The target was the intracellular sulfur oxidation protein DsrF from Shewanella: MKKICVIFRKSPIGNTSSREGLDFAMLSASFEQEVSIIFTDEAVLHLLPEQQPELVGSKDYLSTFKALSLYDIDTVLVCQNSAVQFGITSKDFNFEAELASEKHIQTLIQQSNEVVVY

The starting binder was an antibody Fv: VH: EVQLLESGGGLVQPGGSLRLSCAASGFTFSDYSMSWVRQAPGKGLEWVSSIYYKSGTAYYADSVKGRFTISRDNSKNTLYLQMNSLRAEDTAVYYCARIRHDFYSPESGLDVWGQGTTVTVSS VL: QAVLTQPASLSASPGASASLTCTLRSGIDVDDVPIYWYQQKPGSPPQYLLRYYTDSDKQQGSGVPSRFSGSKDASANAGILLISGLQSEDEADYYCMISGNLRQVFGGGTKLTVL

Predicted complex (target, then binder):
């Protein structure tokens, strides 16, 4: 069983690379890989409630993050510094994720067999 | 005063079902994630299940996955645990607990516990 | 290997201090996670004592005396519960806990005896 870390960096608004990252994470978990997810930079906006689904382009895509536990993806982290930069706290999170320090993120990355960035 | 009160425990045969309830008062129930934690006689604490307050996403220990279902009714300030296909090893005191969120740091601690309700699975 | 390891028992004299350890398994760095501590007396539910993440990010439970404090020993990869000025009422089971993504993991508990 490989440890795979999937890092999301891009906003859910105005790009589709995050859909590819989500698909990769779920596929990897379906093949019994240990998958961890990190939201950093503009990708922390994924945690906010969807306000204008027509601008995002896919309502079903964002709601899929709410089902991550069904795929046994038990580690979902949000970069604490990025959340502060965007004025976001865990109170705002529309689905469950943990604020994590840069040190904790580095620990997770260092322990991973593969790291993929979207 | 923040209070949690479990009910619905009892004696049940193996393979049977039981539904536990946890009545919450003294706080805004819908703002809090919740957990069930059990303790077998003479044993330590074992996490069973949690439910996220916003999405209702449920999390389960491997020992109960597929058999137990956590749910909540915010209009009744009540947390539930539906227990199916009960086994002797499910015999325990079941506690309802409130998850304290710290919005600025890593966090999921249990700050308020109920008195517990006893489930006995025996022939 | 257990995620959290606590000694099964510990004894100390009234007025002394007790240091209860909670060791995390390899692969989980104690500095990365808050450590939660709970007290349980016979016949009663657990009670929240305190949370320790860092010296600047810690919390005492409501009504918990200041003689209870948390710390970490990074070289041992362990959380520490210190109880100073031990009283007979401190005789109880003590559990540590860590959490991630709403999944809690408890240590096996330490029975503290005050002789």
């Amino acid at each position: 069983m490989k440890k795979i870390c999937v890092i999301f960096r891009k906003s859910p608004i105005g790009n589709t690379s995050s859909r590819e990252g989500l698909d990769f994470a779920m596929l990897s978990a379906s093949f019994e890989q240990e998958v961890s997810i990190i939201f950093t930079d503009e990708a922390v906006l994924h945690l906010l409630p969807e306000q204008q689904p027509e601008l995002v382009g896919s309502k079903d895509y964002l709601s899929t993050f709410k089902a991550l536990s069904l795929y046994d993806i038990d580690t979902v982290l949000v970069c604490q510094n990025s959340a502060v930069q965007f004025g976001i706290t865990s109170k705002d999170f529309n689905f469950e994720a943990e604020l994590a320090s840069e040190k904790h993120i580095q620990t997770l990355i260092q322990q991973s067999n593969e790291v993929v960035v979207y | 005063e923040v209070q949690l009160l479990e009910s619905g425990g009892g004696l049940v045969q193996p393979g049977g079902s039981l539904r536990l309830s946890c009545a919450a008062s003294g706080f805004t129930f819908s703002d809090y994630s919740m957990s069930w934690v059990r303790q077998a006689p003479g044993k330590g604490l074992e996490w069973v299940s949690s439910i996220y307050y916003k999405s209702g996403t449920a999390y389960y220990a491997d020992s109960v996955k597929g058999r137990f279902t956590i749910s909540r009714d915010n209009s009744k300030n009540t947390l539930y645990l539906q227990m199916n296909s009960l086994r002797a090893e499910d015999t325990a005191v079941y506690y309802c607990a409130r998850i304290r969120h710290d919005f600025y740091s890593p966090e999921s601690g249990l700050d308020v516990w109920g008195q517990g309700t006893t489930v006995t699975v025996s022939s | 290997q257990a995620v959290l390891t606590q000694p099964a028992s510990l004894s100390a004299s009234p007025g002394a201090s007790a240091s209860l350890t909670c060791t995390l398994r390899s692969g989980i760095d104690v500095d990365d996670v808050p450590i939660y501590w709970y007290q349980q007396k016979p016949g009663s539910p657990p009670q929240y004592l305190l949370r320790y993440y860092t010296d600047s990010d810690k919390q005492q439970g409501s009504g918990v005396p200041s003689r209870f404090s948390g710390s970490k020993d990074a070289s041992a990869n362990a959380g520490i519960l210190l109880i100073s000025g031990l009283q007979s009422e401190d005789e109880a089971d003590y559990y540590c806990m860590i959490s991630g993504n709403l999944r809690q993991v408890f240590g096996g508990g330490t029975k503290l005896t005050v002789l």

Numbering runs sequentially along each chain. Binder residues are labelled VH or VL, and all other residues belong to the target.

The site centred on the target stretch from Thr89 to Glu98, which ran through a short helix and a loop into a strand. VH CDR-H2 and CDR-H3 hydrogen-bonded to its backbone, while VL CDR-L3 met the acidic residues Asp74, Glu96 and Glu98. VL CDR-L1 faced a helix bearing Lys103, His104 and Thr107. All structures and binding effects described here were computed, and none has been checked by experiment.

## Step 1: VH 53 and 54, VL 101

Glutamine in place of both VH Tyr53 and VH Lys54, with arginine in place of VL Asn101, made predicted affinity far lower than that of the starting design. Both VH residues had hydrogen-bonded to the backbone of Lys91, and VL Asn101 had bonded to Val76, Glu96 and Glu98. The variant could not be placed reliably on the target, and no single mutation could be blamed.

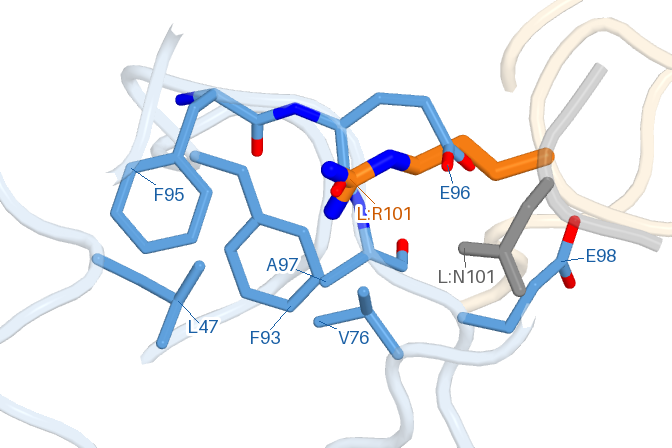
Arginine (orange) in place of VL Asn101 (gray), overlaid on the earlier pose, with target residues including Val76, Glu96 and Glu98 in blue. Throughout, dashed lines are the polar contacts of just the one model drawn; the discussion ignores those that don't recur across predictions.

## Step 2: VH 52

With phenylalanine in place of VH Tyr52, predicted affinity increased over the start, making this the best design so far. The ring still rested against Phe95 and Glu96, but the hydrogen bond to the Phe93 backbone left with the hydroxyl. That bond appeared dispensable, although the contacts did not explain the gain.

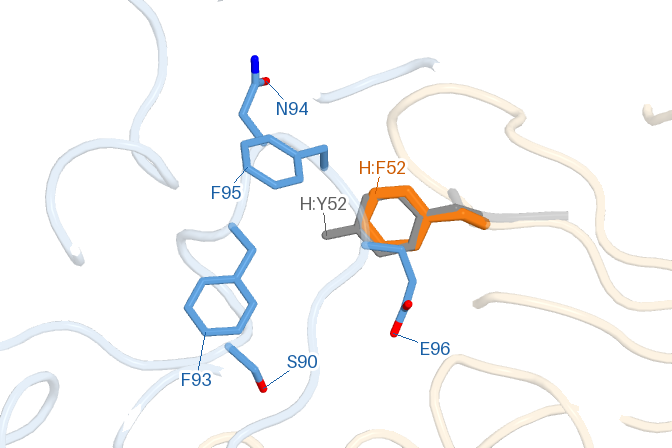
Phenylalanine in place of VH Tyr52, beside target Phe93, Phe95 and Glu96.

## Step 3: VH 52 and 107, VL 100

Tyrosine back in place of VH Phe52, glutamine in place of VH Glu107 and serine in place of VL Gly100 together came out ahead in the prediction. All three were carried forward.

VH Tyr52 regained its bond to Phe93. VH Glu107 had held a negative charge close to Glu98, and the neutral glutamine kept the packing there without that repulsion, though a backbone hydrogen bond was lost. VL Ser100 only brushed Asp74 and Glu98, and elsewhere VH Tyr59 gained a hydrogen bond to Glu96. Relief of repulsion was a plausible contributor, but this step alone could not divide the credit.

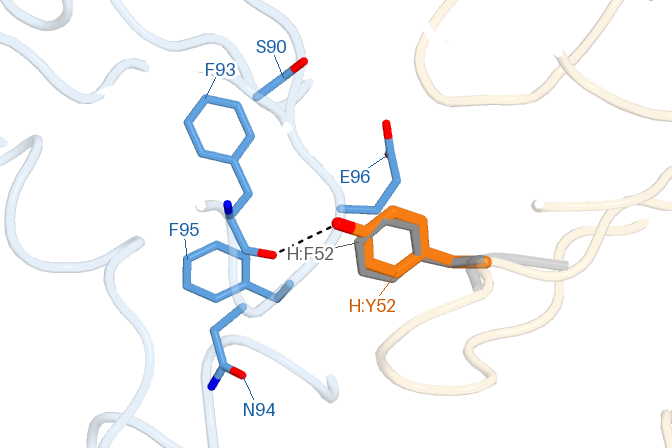
Tyrosine in place of VH Phe52, beside target Phe93, Phe95 and Glu96.

## Step 4: VH 105, VL 32 and 53

Valine in place of VH Ser105, serine in place of VL Asp32 and glutamine in place of VL Tyr53 were predicted to diminish binding sharply relative to the best design so far. No dependable model of the complex emerged. VL Asp32 had formed a salt bridge with Lys103, lain against His104 and hydrogen-bonded to Thr107, whereas the other two residues had hardly reached the target. Losing the aspartate was therefore the likeliest cause, though it was not tested alone.

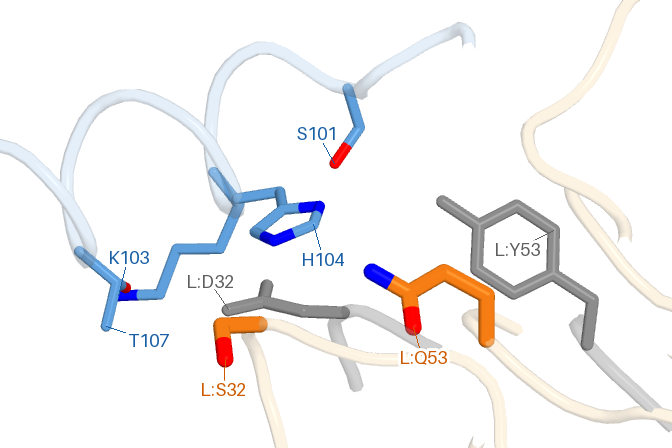
Serine in place of VL Asp32 and glutamine in place of VL Tyr53, near target Ser101, Lys103, His104 and Thr107.

## Step 5: VH 103

Aspartate in place of VH Phe103 left predicted affinity essentially unchanged, and the step 3 design stayed. The phenyl ring had lain against Ser90 and Lys91, while the aspartate leaned on Thr89. Both residues made a backbone-to-backbone hydrogen bond with Ser90. Such a bond needs no particular side chain, which may explain why so different a residue was tolerated.

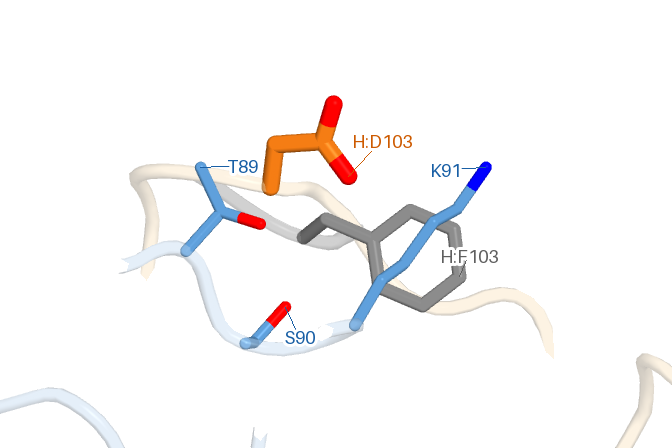
Aspartate in place of VH Phe103, with target Thr89, Ser90 and Lys91.

## Step 6: VL 100

Predicted affinity decreased with glycine back in place of VL Ser100, so the serine was kept. This reversal isolated one mutation from step 3 and showed that it helped in the prediction. Only a glancing contact with Asp74 disappeared, too little to explain the result. Since glycine allows more backbone freedom, serine may have steadied the loop carrying VL Asn101.

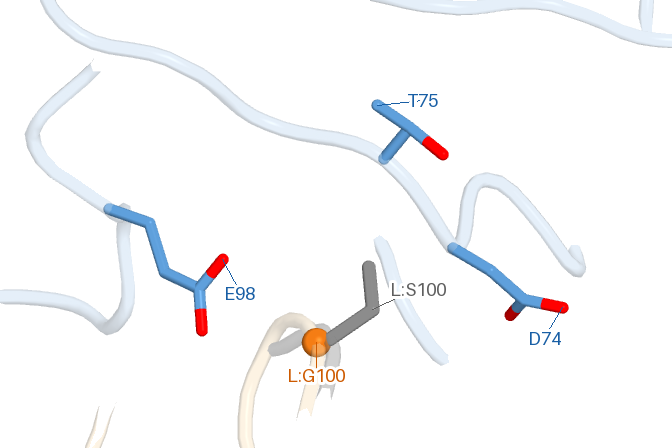
Glycine in place of VL Ser100, near target Asp74, Thr75 and Glu98.

## Step 7: VH 55 and 59, VL 99

The modelled interface deteriorated with leucine in place of VH Ser55, histidine in place of VH Tyr59 and arginine in place of VL Ser99. The leucine gained packing against Leu62, Lys66 and Phe95, and the arginine formed salt bridges with Glu96 and Glu98. However, the histidine kept only the tyrosine's hydrogen bond to Glu96, and VL Asn101 lost its bonds to Val76 and Glu96. The new contacts may have cost more in disturbed neighbours than they returned.

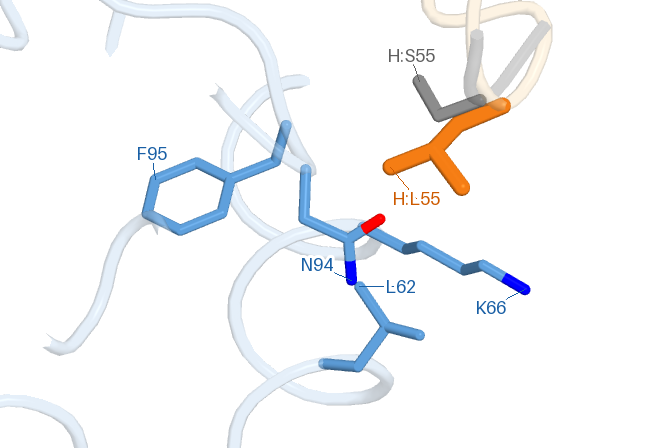
Leucine in place of VH Ser55, among target Leu62, Lys66, Asn94 and Phe95.

## Step 8: VH 58, 103 and 107

Serine in place of VH Ala58, glutamine in place of VH Phe103 and histidine in place of VH Gln107 came out behind in the prediction. VH 58 remained at the fringe near Ser69, and VH Gln103 preserved the backbone pairing with Ser90. VH His107 lost the packing against Glu98, and VH Lys54 lost its bond to Phe93. The histidine was a reasonable suspect, but its effect was not separated from the others.

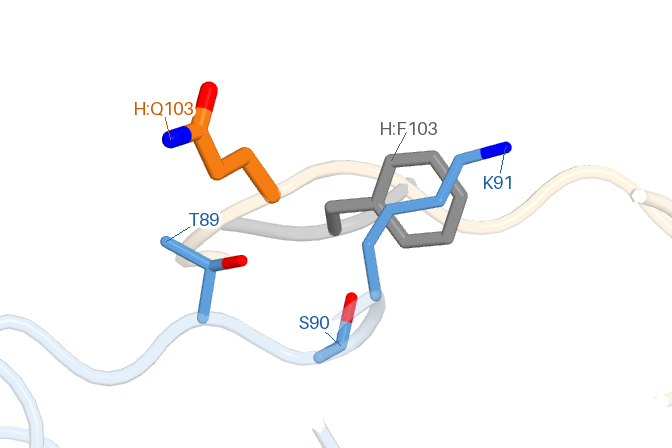
Glutamine in place of VH Phe103, with target Thr89, Ser90 and Lys91.

## Step 9: VH 54

Serine in place of VH Lys54 made predicted affinity far lower. The lysine had hydrogen-bonded to the backbone of Lys91 and Phe93, and without it the binder had no well-defined position. Carbonyl oxygens at the end of a helix suit a positively charged donor, and serine was probably too short to reach them.

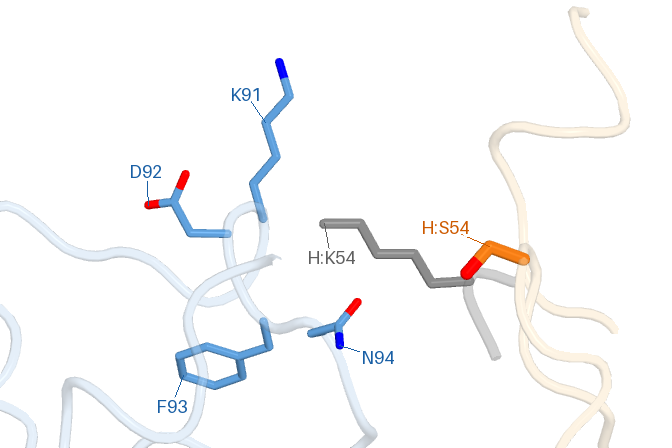
Serine in place of VH Lys54, overlaid on the earlier pose beside target Lys91, Asp92 and Phe93.

## Step 10: VH 54 again

Glutamate in place of VH Lys54 was also predicted to diminish binding greatly, and again the arrangement of the complex was uncertain. A carboxylate cannot donate the hydrogen bonds that lysine had made to Lys91 and Phe93. It might also have been repelled by the backbone oxygens and nearby Asp92, although neutral serine had shown that a large loss did not require a negative charge.

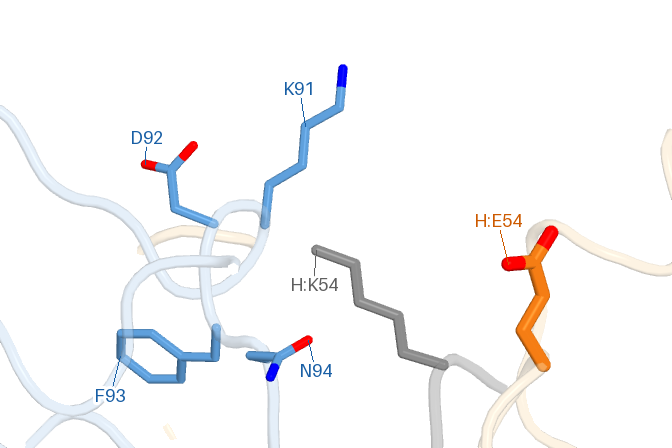
Glutamate in place of VH Lys54, overlaid on the earlier pose beside target Lys91, Asp92 and Phe93.

## Step 11: VH 107

With tyrosine in place of VH Gln107, predicted affinity decreased. The glutamine had rested against Glu98, but the tyrosine found no lasting contact, and VH Lys54 again lost its bond to Phe93. This echoed the histidine of step 8 and suggested that a bulky ring fitted poorly here.

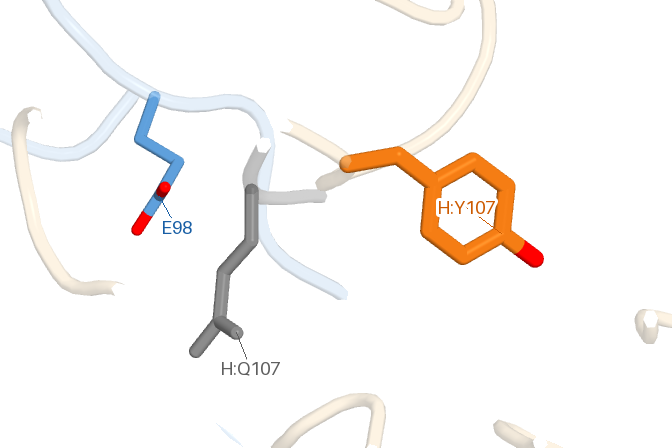
Tyrosine in place of VH Gln107, near target Glu98.

## Step 12: VH 53 and 54, VL 53

Histidine in place of VH Tyr53, aspartate in place of VH Lys54 and tryptophan in place of VL Tyr53 came out far behind in the prediction. The modelling gave no trustworthy placement. Both tyrosines had only grazed the target, so removal of the lysine's backbone bonds was the simplest explanation, consistent with steps 9 and 10.

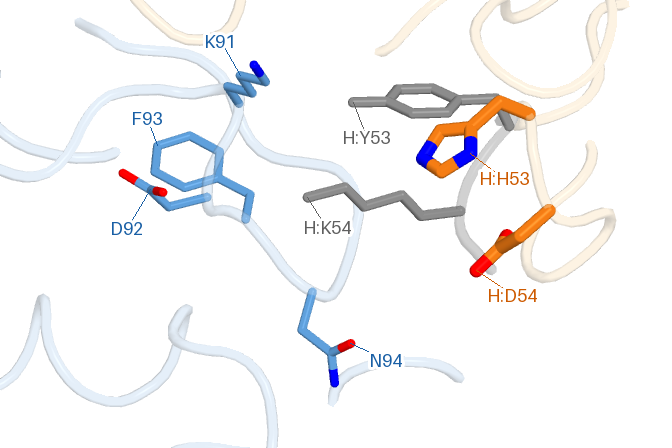
Aspartate in place of VH Lys54 and histidine in place of VH Tyr53, overlaid on the earlier pose beside target Lys91 to Asn94.

## Step 13: VH 55, 103 and 107

Threonine in place of VH Ser55, aspartate in place of VH Phe103 and glycine in place of VH Gln107 were predicted to boost binding. This variant replaced that of step 3 as the best design so far.

VH Thr55 packed against Lys66, whereas the serine had merely skimmed Asn94. VH Gly107 traded side-chain packing for a backbone hydrogen bond to Glu98, and VH Asp103 met Thr89 and Ser90 as in step 5. Nearby, VH Lys54 settled against Phe93 and VH Tyr104 against Val84. Because the aspartate alone had been neutral, the gain probably arose from the other mutations or from the combination.

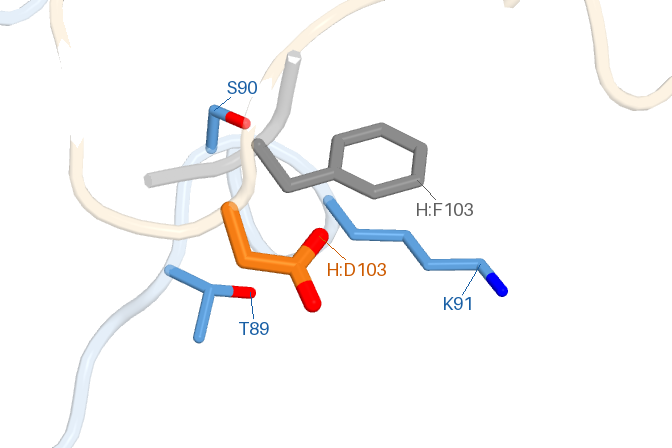
Aspartate in place of VH Phe103, alongside target Thr89, Ser90 and Lys91.

## Step 14: VH 52 and 103, VL 32

Asparagine in place of VH Tyr52, serine in place of VH Asp103 and asparagine in place of VL Asp32 caused the modelled interface to deteriorate severely. VH Asn52 bonded to Glu96 but gave up the packing against Phe95 and the bonds to the target backbone. VL Asn32 still touched His104 but lacked the salt bridge to Lys103 and the bond to Thr107. VH Ser103 kept its predecessor's contacts, which pointed to the lost ring, the lost VL charge or both.

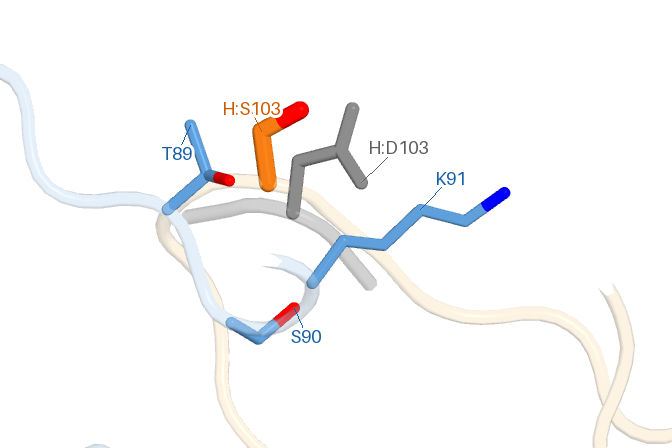
Serine in place of VH Asp103, with target Thr89, Ser90 and Lys91.

## Step 15: VH 54, 58 and 106

With phenylalanine in place of VH Lys54, asparagine in place of VH Ala58 and isoleucine in place of VH Pro106, predicted affinity was lower. The isoleucine extended the proline's contact with Leu99 to Gln80, Ala100 and Ser101, while VH 58 stayed peripheral. The phenylalanine could not replace the lysine's hydrogen bonds, and CDR-H3 lost backbone bonds to Ser90 and Glu98. Broader packing apparently did not make up for these losses.

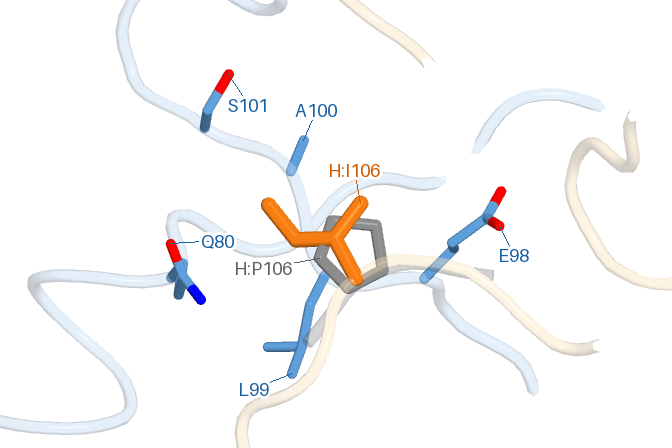
Isoleucine in place of VH Pro106, among target Gln80, Leu99, Ala100 and Ser101.

## Step 16: VH 59, VL 32 and 101

Asparagine in place of VH Tyr59, threonine in place of VL Asp32 and isoleucine in place of VL Asn101 decreased predicted affinity steeply. VH Asn59 no longer reached Glu96. VL Thr32 lay against Lys103 and His104 without the salt bridge or the bond to Thr107, although VL Asp31 now paired with Lys103. VL Ile101 kept its backbone bond to Glu98 but lost those to Val76 and Glu96. Each mutation removed polar contacts, so any of them could have contributed.

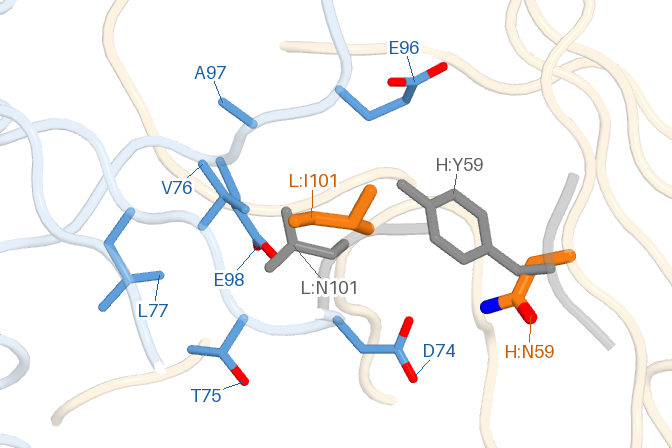
Isoleucine in place of VL Asn101 and asparagine in place of VH Tyr59, near target Asp74, Val76, Glu96 and Glu98.

## The design and its interface

The best design overall came from step 13: VH: EVQLLESGGGLVQPGGSLRLSCAASGFTFSDYSMSWVRQAPGKGLEWVSSIYYKTGTAYYADSVKGRFTISRDNSKNTLYLQMNSLRAEDTAVYYCARIRHDDYSPGSGLDVWGQGTTVTVSS VL: QAVLTQPASLSASPGASASLTCTLRSGIDVDDVPIYWYQQKPGSPPQYLLRYYTDSDKQQGSGVPSRFSGSKDASANAGILLISGLQSEDEADYYCMISSNLRQVFGGGTKLTVL

It differed from the start by VH Thr55, VH Asp103, VH Gly107 and VL Ser100. Its predicted affinity was far higher, and its interface was modelled with confidence.

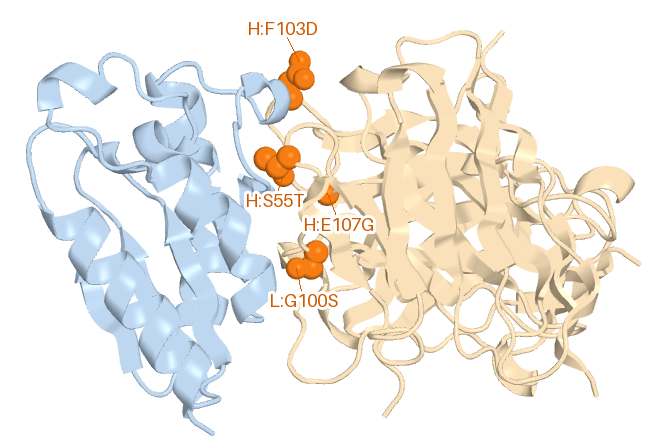
The final complex, with the target in pale blue, the binder in pale orange and the side chains that differ from the start as orange spheres.

The predictions favored a binder that hydrogen-bonded to the target's exposed backbone from Ser90 to Phe95. Lysine at VH 54 had the clearest support, as every variant that replaced it fell behind. An aromatic ring at VH 52, either tyrosine or phenylalanine, suited the surface of Phe95 and Glu96. On the evidence of combined mutations, the predictions also favored aspartate at VL 32 opposite Lys103, asparagine at VL 101 between Val76 and Glu96, and tyrosine at VH 59.

Around these anchors, the predictions favored small residues: serine over glycine at VL 100 and, less certainly, threonine at VH 55 and glycine at VH 107. VH 103 accepted either phenylalanine or aspartate with its backbone bond to Ser90 intact. The changes to avoid were bulky rings at VH 107, probably a negative charge beside Glu98, and added packing or salt bridges that came at the expense of the anchors' hydrogen bonds.